# Minibinder variants against the Myzorhynchus AGAP007650-PA-like protein

The starting design is a 63-residue helical minibinder, rich in charged residues, that has no reliably modeled position on its target, the AGAP007650-PA-like protein from Myzorhynchus. All structures and binding effects described here come from computation, not measurement.

Target sequence: MVLDTSREWNMATGFHTVGVGSSARKMLLTALEEKRLVVGLSSAIRSLATEPNRFSFCFLAPLENDESGGHLQEVLLEAFCFEHDIYIIRVDSADKLSRLVQSPVVASCALIRKLPAKMVRRMNSAYRRSESILVEHCELCWEEPHKPVVKLPEK

Starting design: NKKKSKERRRELIQKFFKIYYKIEKIDDEEVFEEMASPLEKAVDDFEKGDVNEEELDELDKYL

Modelled complex:
């Protein structure tokens, strides 16, 4: 029996594992349009250090190079997010992430600023469904030391 | 209890950030890596729940 409340939960089919990449795309594009993105590892760390309670999601792609500062930044970011209940979503490609957020340089990180609760309730159902899928993804893997990697759409 | 443990862990993360900000300005790659190595190890151990007093004492040199 399928519940008539919302397609966002689609619990009878198990769609939560399907569409995580497109849900990530939707959240990133919406945040970009609303100017709620912080792009880049250094920028993300700086923003978290000054206003840690303002963020809900951190998208993290593989580092292109193993530069000494990049690995340290990534580890610090992960520890911070874990301790502050910020969801980390690992994605498969910095190039794809950079294209989605329209970054002129390769970016391994995109940090999503929270919407006020009032505004979340006013978002359209497609956005709310995407957010619910991402939340469930993060909750299912919260304790896992090796987070599953989300495959982003090319564009 | 869990609340005190969570507060202590957050305090340590802020210490790690402060140290990172001091070393990120270093232009010499070899000097940067030498100073960053104990920070990276402490953060790795912190994620495993294993940061010990010796690691914390070493980091205090940068504050």
């Amino acid at each position: 029996m399928v519940l008539d409340t919302s397609r966002e939960w689609n619990m009878a089919t198990g769609f939560h594992t399907v569409g995580v990449g497109s849900s990530a795309r939707k959240m990133l594009l919406t945040a970009l349009e609303e100017k709620r993105l912080v792009v880049g590892l250094s920028s993300a760390i700086r923003s978290l250090a000054t206003e840690p309670n303002r963020f809900s999601f951190c998208f993290l792609a593989p580092l292109e190079n193993d530069e000494s500062g990049g690995h340290l930044q990534e580890v610090l970011l992960e520890a911070f997010c874990f301790e502050h209940d910020i969801y980390i979503i690992r994605v498969d490609s910095a190039d794809k992430l950079s294209r989605l957020v329209q970054s002129p340089v390769v970016a391994s990180c995109a940090l999503i600023r929270k919407l006020p609760a009032k505004m979340v309730r006013r978002m359209n159902s497609a956005y709310r469904r995407s957010e619910s899928i991402l939340v469930e993804h993060c909750e299912l893997c919260w304790e896992e030391p090796h987070k599953p990697v989300v495959k982003l759409p090319e564009k | 209890n869990k609340k005190k443990s969570k507060e202590r862990r957050r305090e340590l993360i802020q210490k790690f950030f402060k140290i990172y900000y001091k070393i990120e300005k270093i232009d010499d790659e070899e000097v940067f890596e030498e100073m960053a190595s104990p920070l990276e190890k402490a953060v790795d151990d912190f994620e495993k729940g294993d940061v010990n007093e010796e690691e914390l004492d070493e980091l205090d040199k940068y504050l």

Each variant is built on the current lead, the best design so far, and compared with it. Replacements always refer to binder residues.

## 1. Glu40Ile

Should the binder carry Glu40Ile, its predicted affinity for the target holds about steady. The replacement swaps an acid on helix 2 for a branched hydrocarbon. Neither version docks convincingly, so no contact can be assigned to either side chain. The starting design remains the current lead.

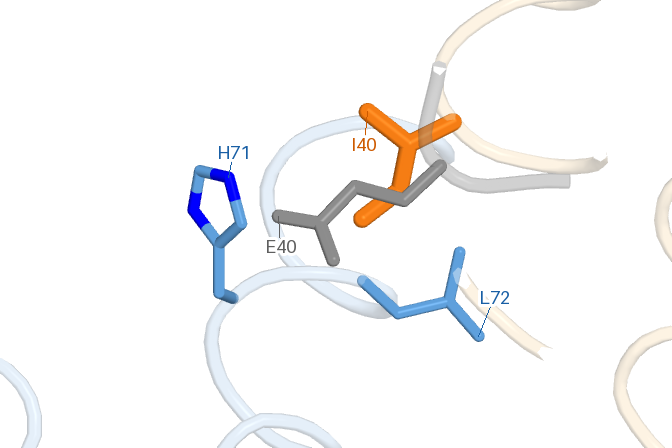
Glu40Ile with target His71 and Leu72, showing the old side chain in gray, the new one in orange and target residues in blue. Each close-up shows one of several predicted models, with close polar atoms joined by dashes; the text follows the consensus of the predictions, so the two can differ.

## 2. Lys6Tyr/Arg9Glu/Phe46Asn

Modeling suggests that Lys6Tyr/Arg9Glu/Phe46Asn loosens binding relative to the current lead. Helix 1 gives up two positive charges and gains a negative one, while helix 2 loses an aromatic ring. The binder's placement stays uncertain, leaving no contacts to explain the drop.

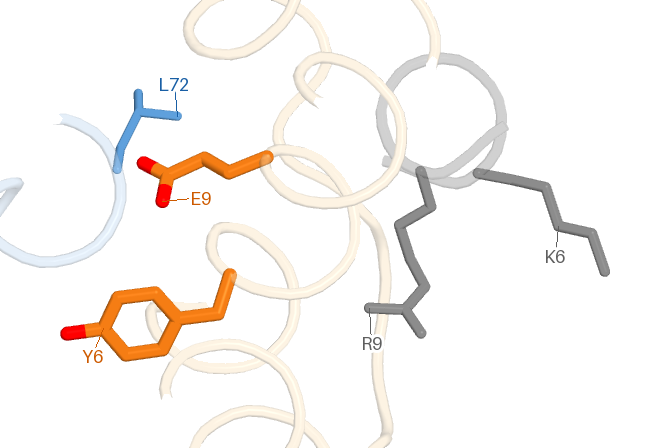
Arg9Glu and Lys6Tyr with target Leu72, the old binder overlaid on the new pose.

## 3. Arg10Tyr/Tyr21Arg/Leu39Ile

Carrying Arg10Tyr/Tyr21Arg/Leu39Ile, the binder is predicted to bind less well. An arginine and a tyrosine effectively trade places on helix 1, and position 39 on helix 2 now branches closer to the backbone. No dependable interface emerges, and the effects cannot be separated.

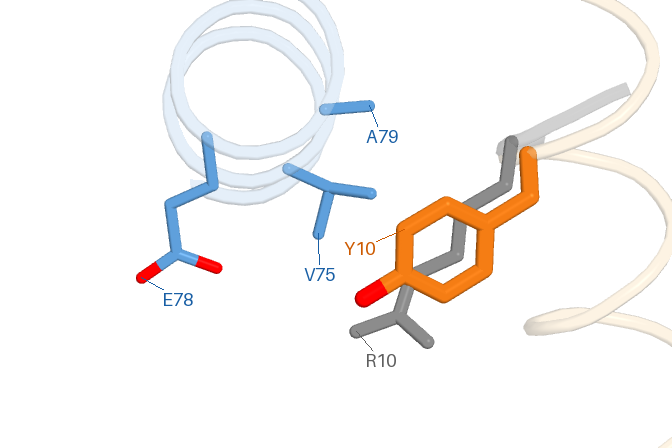
Arg10Tyr with target Val75, Glu78 and Ala79, the old binder overlaid on the new pose.

## 4. Tyr20Leu

If you make Tyr20Leu, predicted binding stays roughly where it is. This helix 1 position remains hydrophobic but loses its ring and hydroxyl. With docking unresolved before and after, the tie says little about what the position needs. Tyr20 stays.

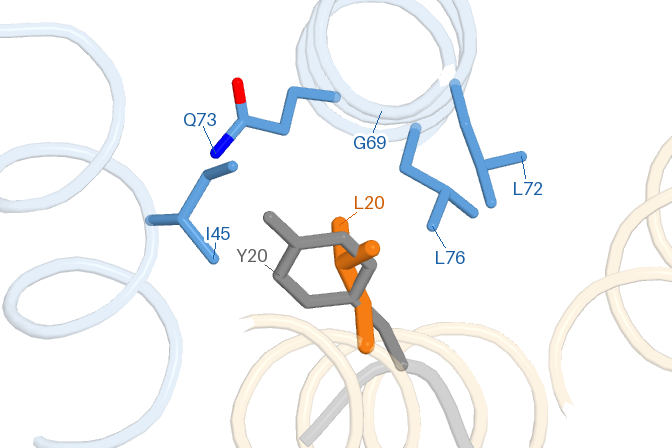
Tyr20Leu with target Ile45, Gly69, Leu72, Gln73 and Leu76.

## 5. Tyr21Lys

Tyr21Lys has little effect on computed binding. A flexible, positively charged chain replaces the aromatic ring on helix 1, but the binder still finds no clear place on the target. The replacement is not kept.

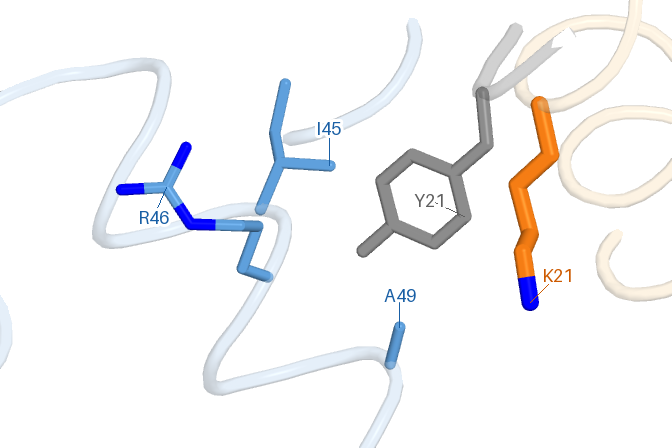
Tyr21Lys with target Ile45, Arg46 and Ala49.

## 6. Glu29Asp/Leu39Phe

With Glu29Asp/Leu39Phe in the binder, affinity is expected to fall. Both positions lie on helix 2, where one acid shortens and a leucine grows into a rigid ring. The added bulk may be hard to accommodate, though no trustworthy pose is available to check this.

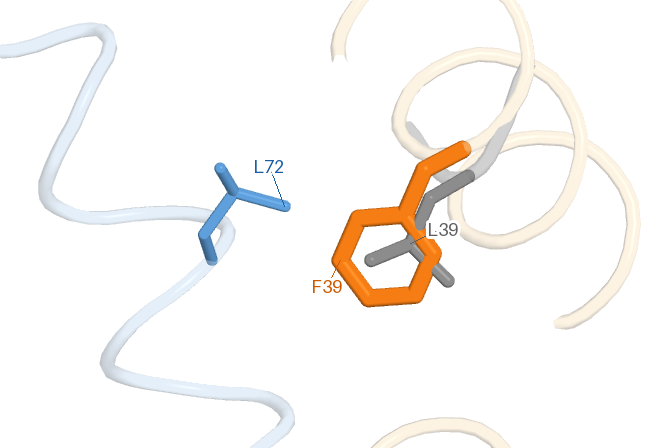
Leu39Phe with target Leu72, the old binder overlaid on the new pose.

## 7. Ile13Tyr

The calculations suggest that Ile13Tyr loosens binding. As the only replacement, it accounts for the loss. One inference is that this part of helix 1 has little room for a large side chain, but the docking is too uncertain to reveal a clash.

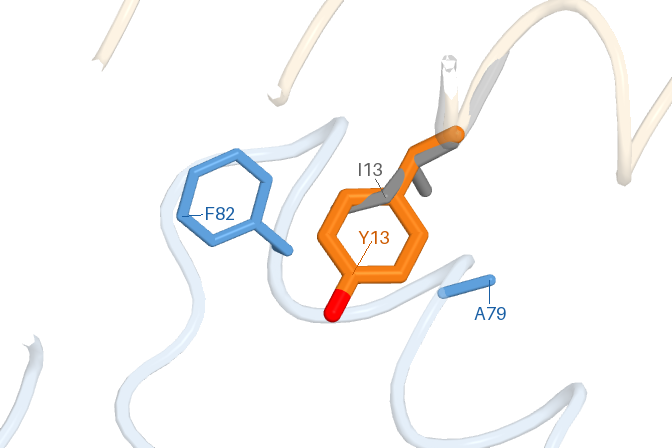
Ile13Tyr with target Ala79 and Phe82, the old binder overlaid on the new pose.

## 8. Phe17Ser/Phe32Val/Leu39Phe

Carrying Phe17Ser/Phe32Val/Leu39Phe, the binder is impaired in predicted binding. Helix 1 trades a large nonpolar side chain for a small polar one, and helix 2 loses a ring at 32 while gaining one at 39. Less hydrophobic surface at 17 could matter, but there are no reliable contacts to confirm it.

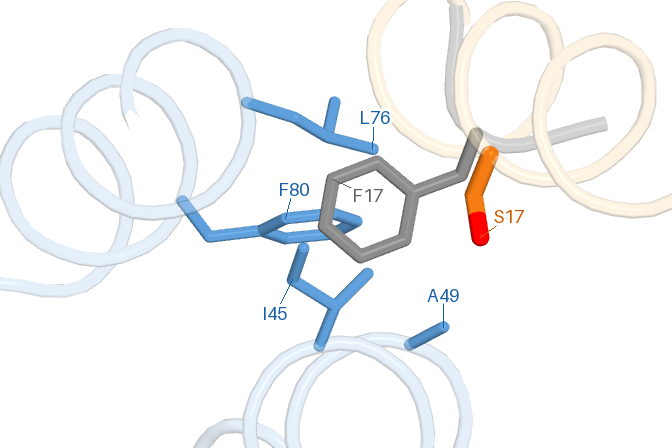
Phe17Ser with target Ile45, Ala49, Leu76 and Phe80.

## 9. Glu29Arg/Phe32Pro/Leu39Tyr

If you make Glu29Arg/Phe32Pro/Leu39Tyr, computed binding goes down. Helix 2 receives a charge reversal, a proline that may distort its backbone, and an aromatic at 39. The pose remains unsettled. Every variant that alters Leu39 has so far fared worse, though always with other replacements present.

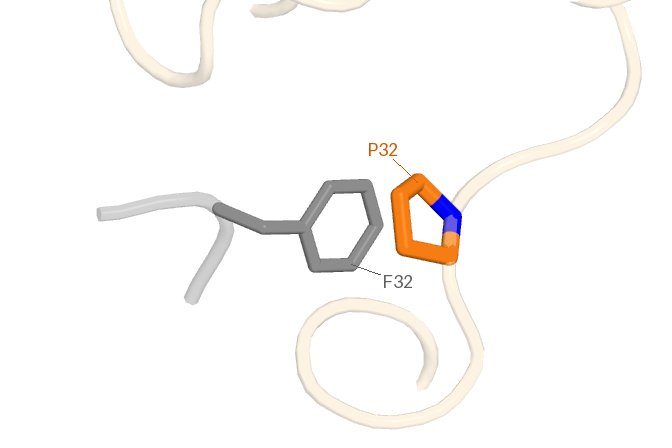
Phe32Pro, the old binder overlaid on the new pose, with no target residue near enough to draw.

## 10. Ala36Ile

Ala36Ile leaves predicted binding essentially unchanged. The extra hydrophobic bulk on helix 2 does not give the binder a definite position on the target. The starting design is still the current lead.

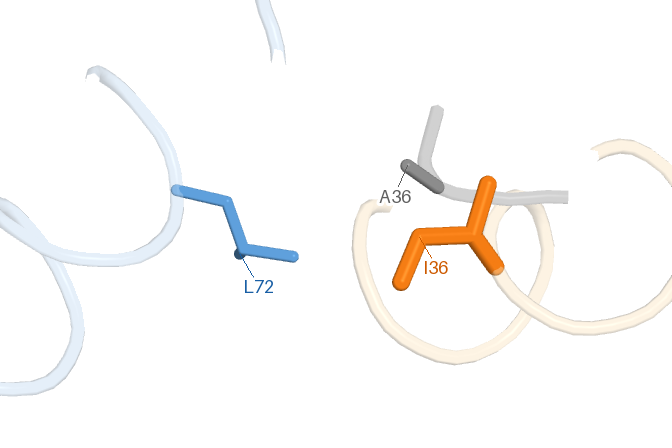
Ala36Ile with target Leu72.

## 11. Phe17Ile/Asp44Leu

Should the binder carry Phe17Ile/Asp44Leu, its predicted affinity rises sharply. A well-defined pose appears for the first time. Ile17 on helix 1 rests against target Ala49 and Phe80, while Leu44 on helix 2 meets target Val75.

These target residues form a nonpolar surface on its helices. Isoleucine may fit there more easily than a phenylalanine ring while keeping the hydrophobicity that serine lacks. Leucine likewise suits a valine neighbor better than a charged aspartate does. Neither replacement is tested alone, so the credit is shared, and both enter the current lead.

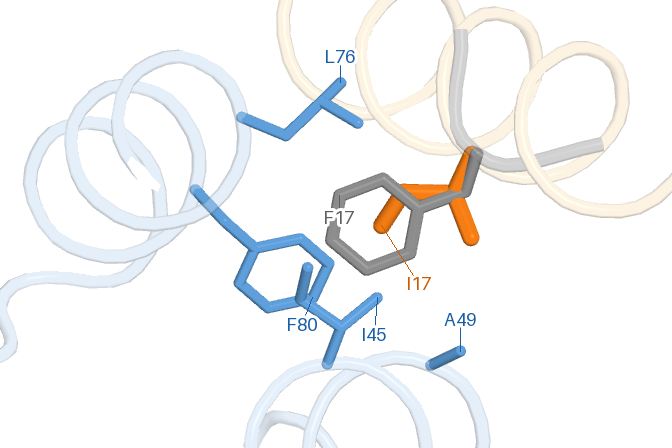
Phe17Ile with target Ile45, Ala49, Leu76 and Phe80.

## 12. Tyr21Leu

The modeled complex suggests that Tyr21Leu tightens binding. Tyr21 lies against target Arg46 and Ala49 and hydrogen-bonds to the Arg46 backbone. Leu21 keeps the packing against Arg46 but gives up the rest. Elsewhere, binder Lys6 gains a hydrogen bond to the backbone of target Glu83, and binder Glu40 comes against target Leu72.

A compact nonpolar side chain may let the whole binder seat better, outweighing the lost hydrogen bond. The lysine and arginine tried here earlier brought no gain, but they are charged and were tested without a settled pose. Leu21 is carried forward.

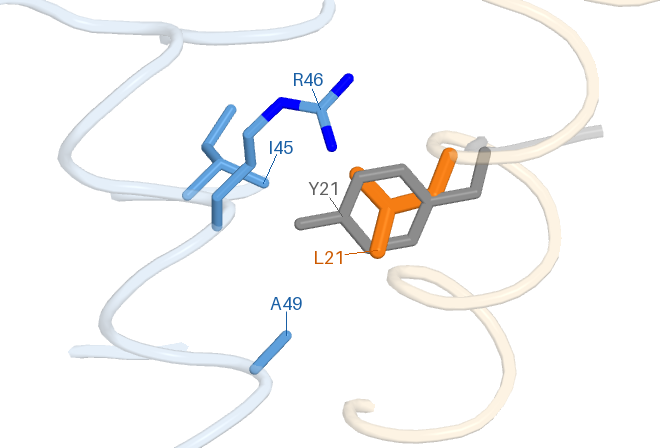
Tyr21Leu with target Ile45, Arg46 and Ala49.

## 13. Arg10Lys/Ile13Ala/Glu40Leu

Carrying Arg10Lys/Ile13Ala/Glu40Leu, the binder improves in predicted binding. Lys10 still lies along target Glu83 and His84, but lacks the arginine's salt bridge to Asp85 and hydrogen bond to the Glu83 backbone. Ala13 keeps contact with target Phe80 and Glu83 and lets go of Ala79. Position 40 loses its packing and hydrogen bond with target His71, and as leucine it covers the nonpolar Leu72 and Val75.

Binder Gln14 now hydrogen-bonds to the backbone of target Ala49 and touches Pro52, and binder Ile17 reaches target Leu48. Binder Phe32 and Leu44 leave target Gly69 and Val75, respectively, and an unfavorable approach of binder Glu47 to target Glu78 disappears.

A smaller residue at 13 may let helix 1 settle closer. Leucine plausibly suits its neighbors too, although isoleucine at 40 did not help the undocked starting design. No replacement is isolated, and all three join the current lead.

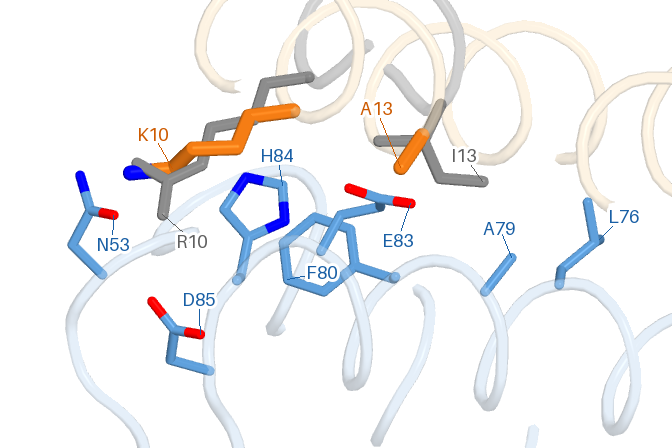
Ile13Ala and Arg10Lys with target Asn53, Leu76, Ala79, Phe80, Glu83, His84 and Asp85.

## 14. Arg9Ala/Ala13Met

If you make Arg9Ala/Ala13Met, predicted binding goes down. Ala9 still touches target Glu83 but cannot form the arginine's salt bridge. Met13 adds target Ala79 and His84 to the alanine's contacts with Phe80 and Glu83. Binder Ile17, Phe32 and Leu40 gain contact with target Leu76, Gly69 and His71, respectively. However, binder Lys10 leaves target Glu83, and binder Gln14 loses both its hydrogen bond to Ala49 and its packing against Pro52.

Methionine may prop helix 1 away, consistent with the earlier result for tyrosine at 13, but the missing salt bridge could equally be responsible. The current lead stands.

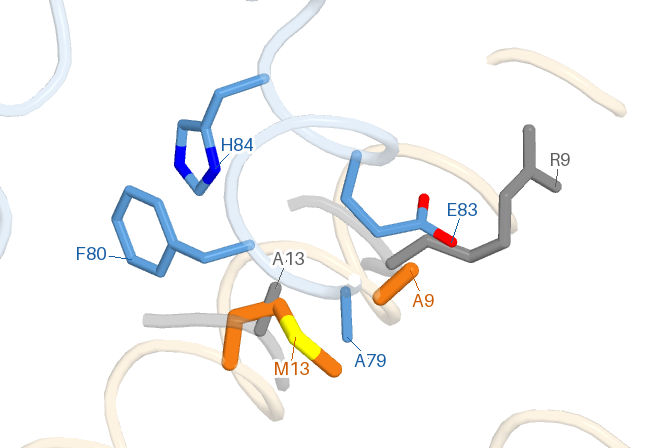
Ala13Met and Arg9Ala with target Ala79, Phe80, Glu83 and His84.

## 15. Lys6Arg/Tyr20Val/Glu47Gln

Lys6Arg/Tyr20Val/Glu47Gln greatly weakens predicted binding. The binder also adopts a different pose. Lys6 forms salt bridges with target Glu83 and Asp85 and a hydrogen bond to the Glu83 backbone, whereas Arg6 pairs with Glu139 and lies against Trp142. Tyr20 spans target Leu72, Gln73 and Leu76 and hydrogen-bonds to Gln73, but Val20 reaches only Leu76. Glu47 merely grazes target Val75 and Ala79, while Gln47 packs against Val75 and hydrogen-bonds to His71.

Losing the broad tyrosine contact may help unseat the binder. The earlier tie with leucine at 20 came before there was a defined interface to lose. Still, the cause cannot be pinned on one replacement, and none is kept.

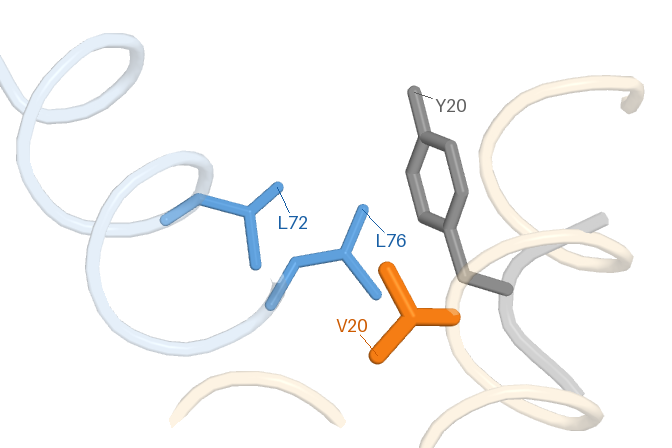
Tyr20Val with target Leu72 and Leu76, the old binder overlaid on the new pose.

## 16. Lys10His/Phe46Val

With Lys10His/Phe46Val, the binder's affinity is expected to fall. His10 keeps the lysine's packing against target His84 and adds a hydrogen bond to it, but no longer touches Glu83. Phe46 rests on that same glutamate, which Val46 scarcely reaches. Binder Lys6 also loses its salt bridge to target Asp85, and binder Gln14 loses its hold on Ala49 and Pro52.

The new hydrogen bond apparently cannot make up for reduced coverage of Glu83 and the lost contacts along helix 1. Both replacements are dropped.

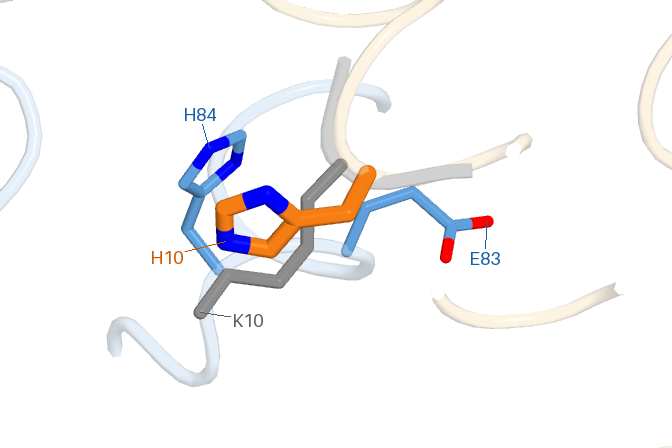
Lys10His with target Glu83 and His84.

## 17. Pro38Arg/Glu47Lys

The modeled complex suggests that Pro38Arg/Glu47Lys makes little difference to binding. Position 38 on helix 2 has no lasting target contact as either residue. Lys47 forms a salt bridge with target Glu78, where the glutamate only brushed Val75 and Ala79. A charge pair at the edge of an interface may contribute little because water competes for both partners. The current lead is retained.

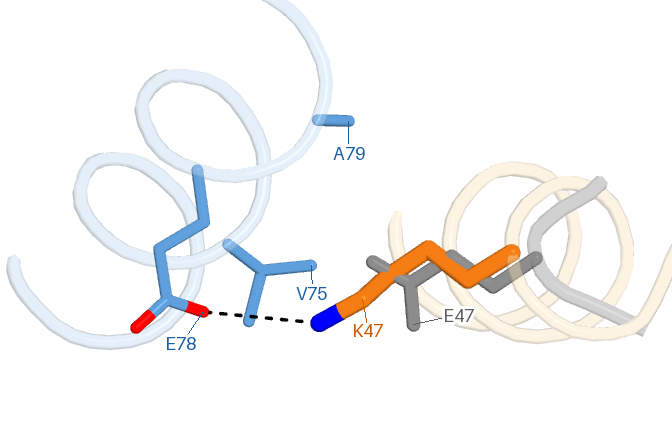
Glu47Lys with target Val75, Glu78 and Ala79.

## The best design and what the target favors

The best design is variant 13, which carries Arg10Lys/Ile13Ala/Phe17Ile/Tyr21Leu/Glu40Leu/Asp44Leu. It has a confidently modeled interface and is predicted to bind far better than the starting design.

Final sequence: NKKKSKERRKELAQKFIKIYLKIEKIDDEEVFEEMASPLLKAVLDFEKGDVNEEELDELDKYL

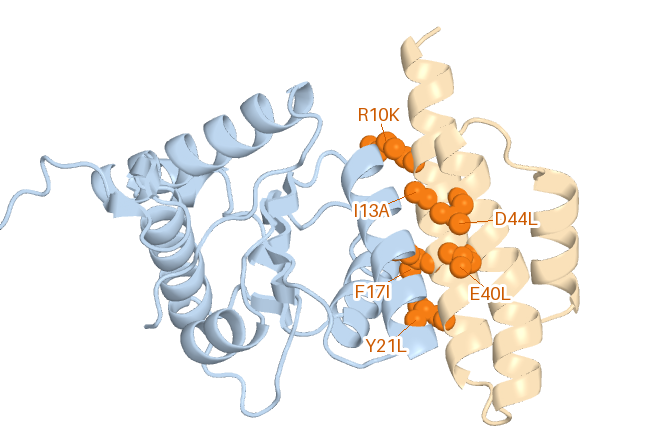
The whole final complex, with the target in pale blue, the binder in pale orange and side chains that differ from the start as orange spheres.

The predictions favor a nonpolar center built from mostly medium-sized side chains. Binder Ile17 sits among target Ile45, Leu48, Ala49 and Phe80, with Leu21 against Ile45 and Arg46. Binder Phe16, Leu39, Leu40 and Val43 together cover target Leu72, Val75 and Leu76. Position 20 appears to suit a tyrosine, which both packs on this surface and hydrogen-bonds to target Gln73. Position 13 fares best when small, as in the design where binder Gln14 reaches the backbone of target Ala49.

Around that center, the models favor complementary charges. Binder Lys6 pairs with target Glu83 and Asp85, binder Arg9 with Glu83, and binder Glu24 with target Arg46. Binder Lys10 and Phe46 add packing against Glu83.

The changes to avoid are bulk at 13 and, less certainly because they were only tested in combination, removing the positive charge at 6 or 9, shrinking Tyr20 or Phe46, and placing an aromatic at 39. An extra hydrogen bond or peripheral salt bridge does not necessarily improve predicted binding, and how the helices seat as a whole appears to matter more.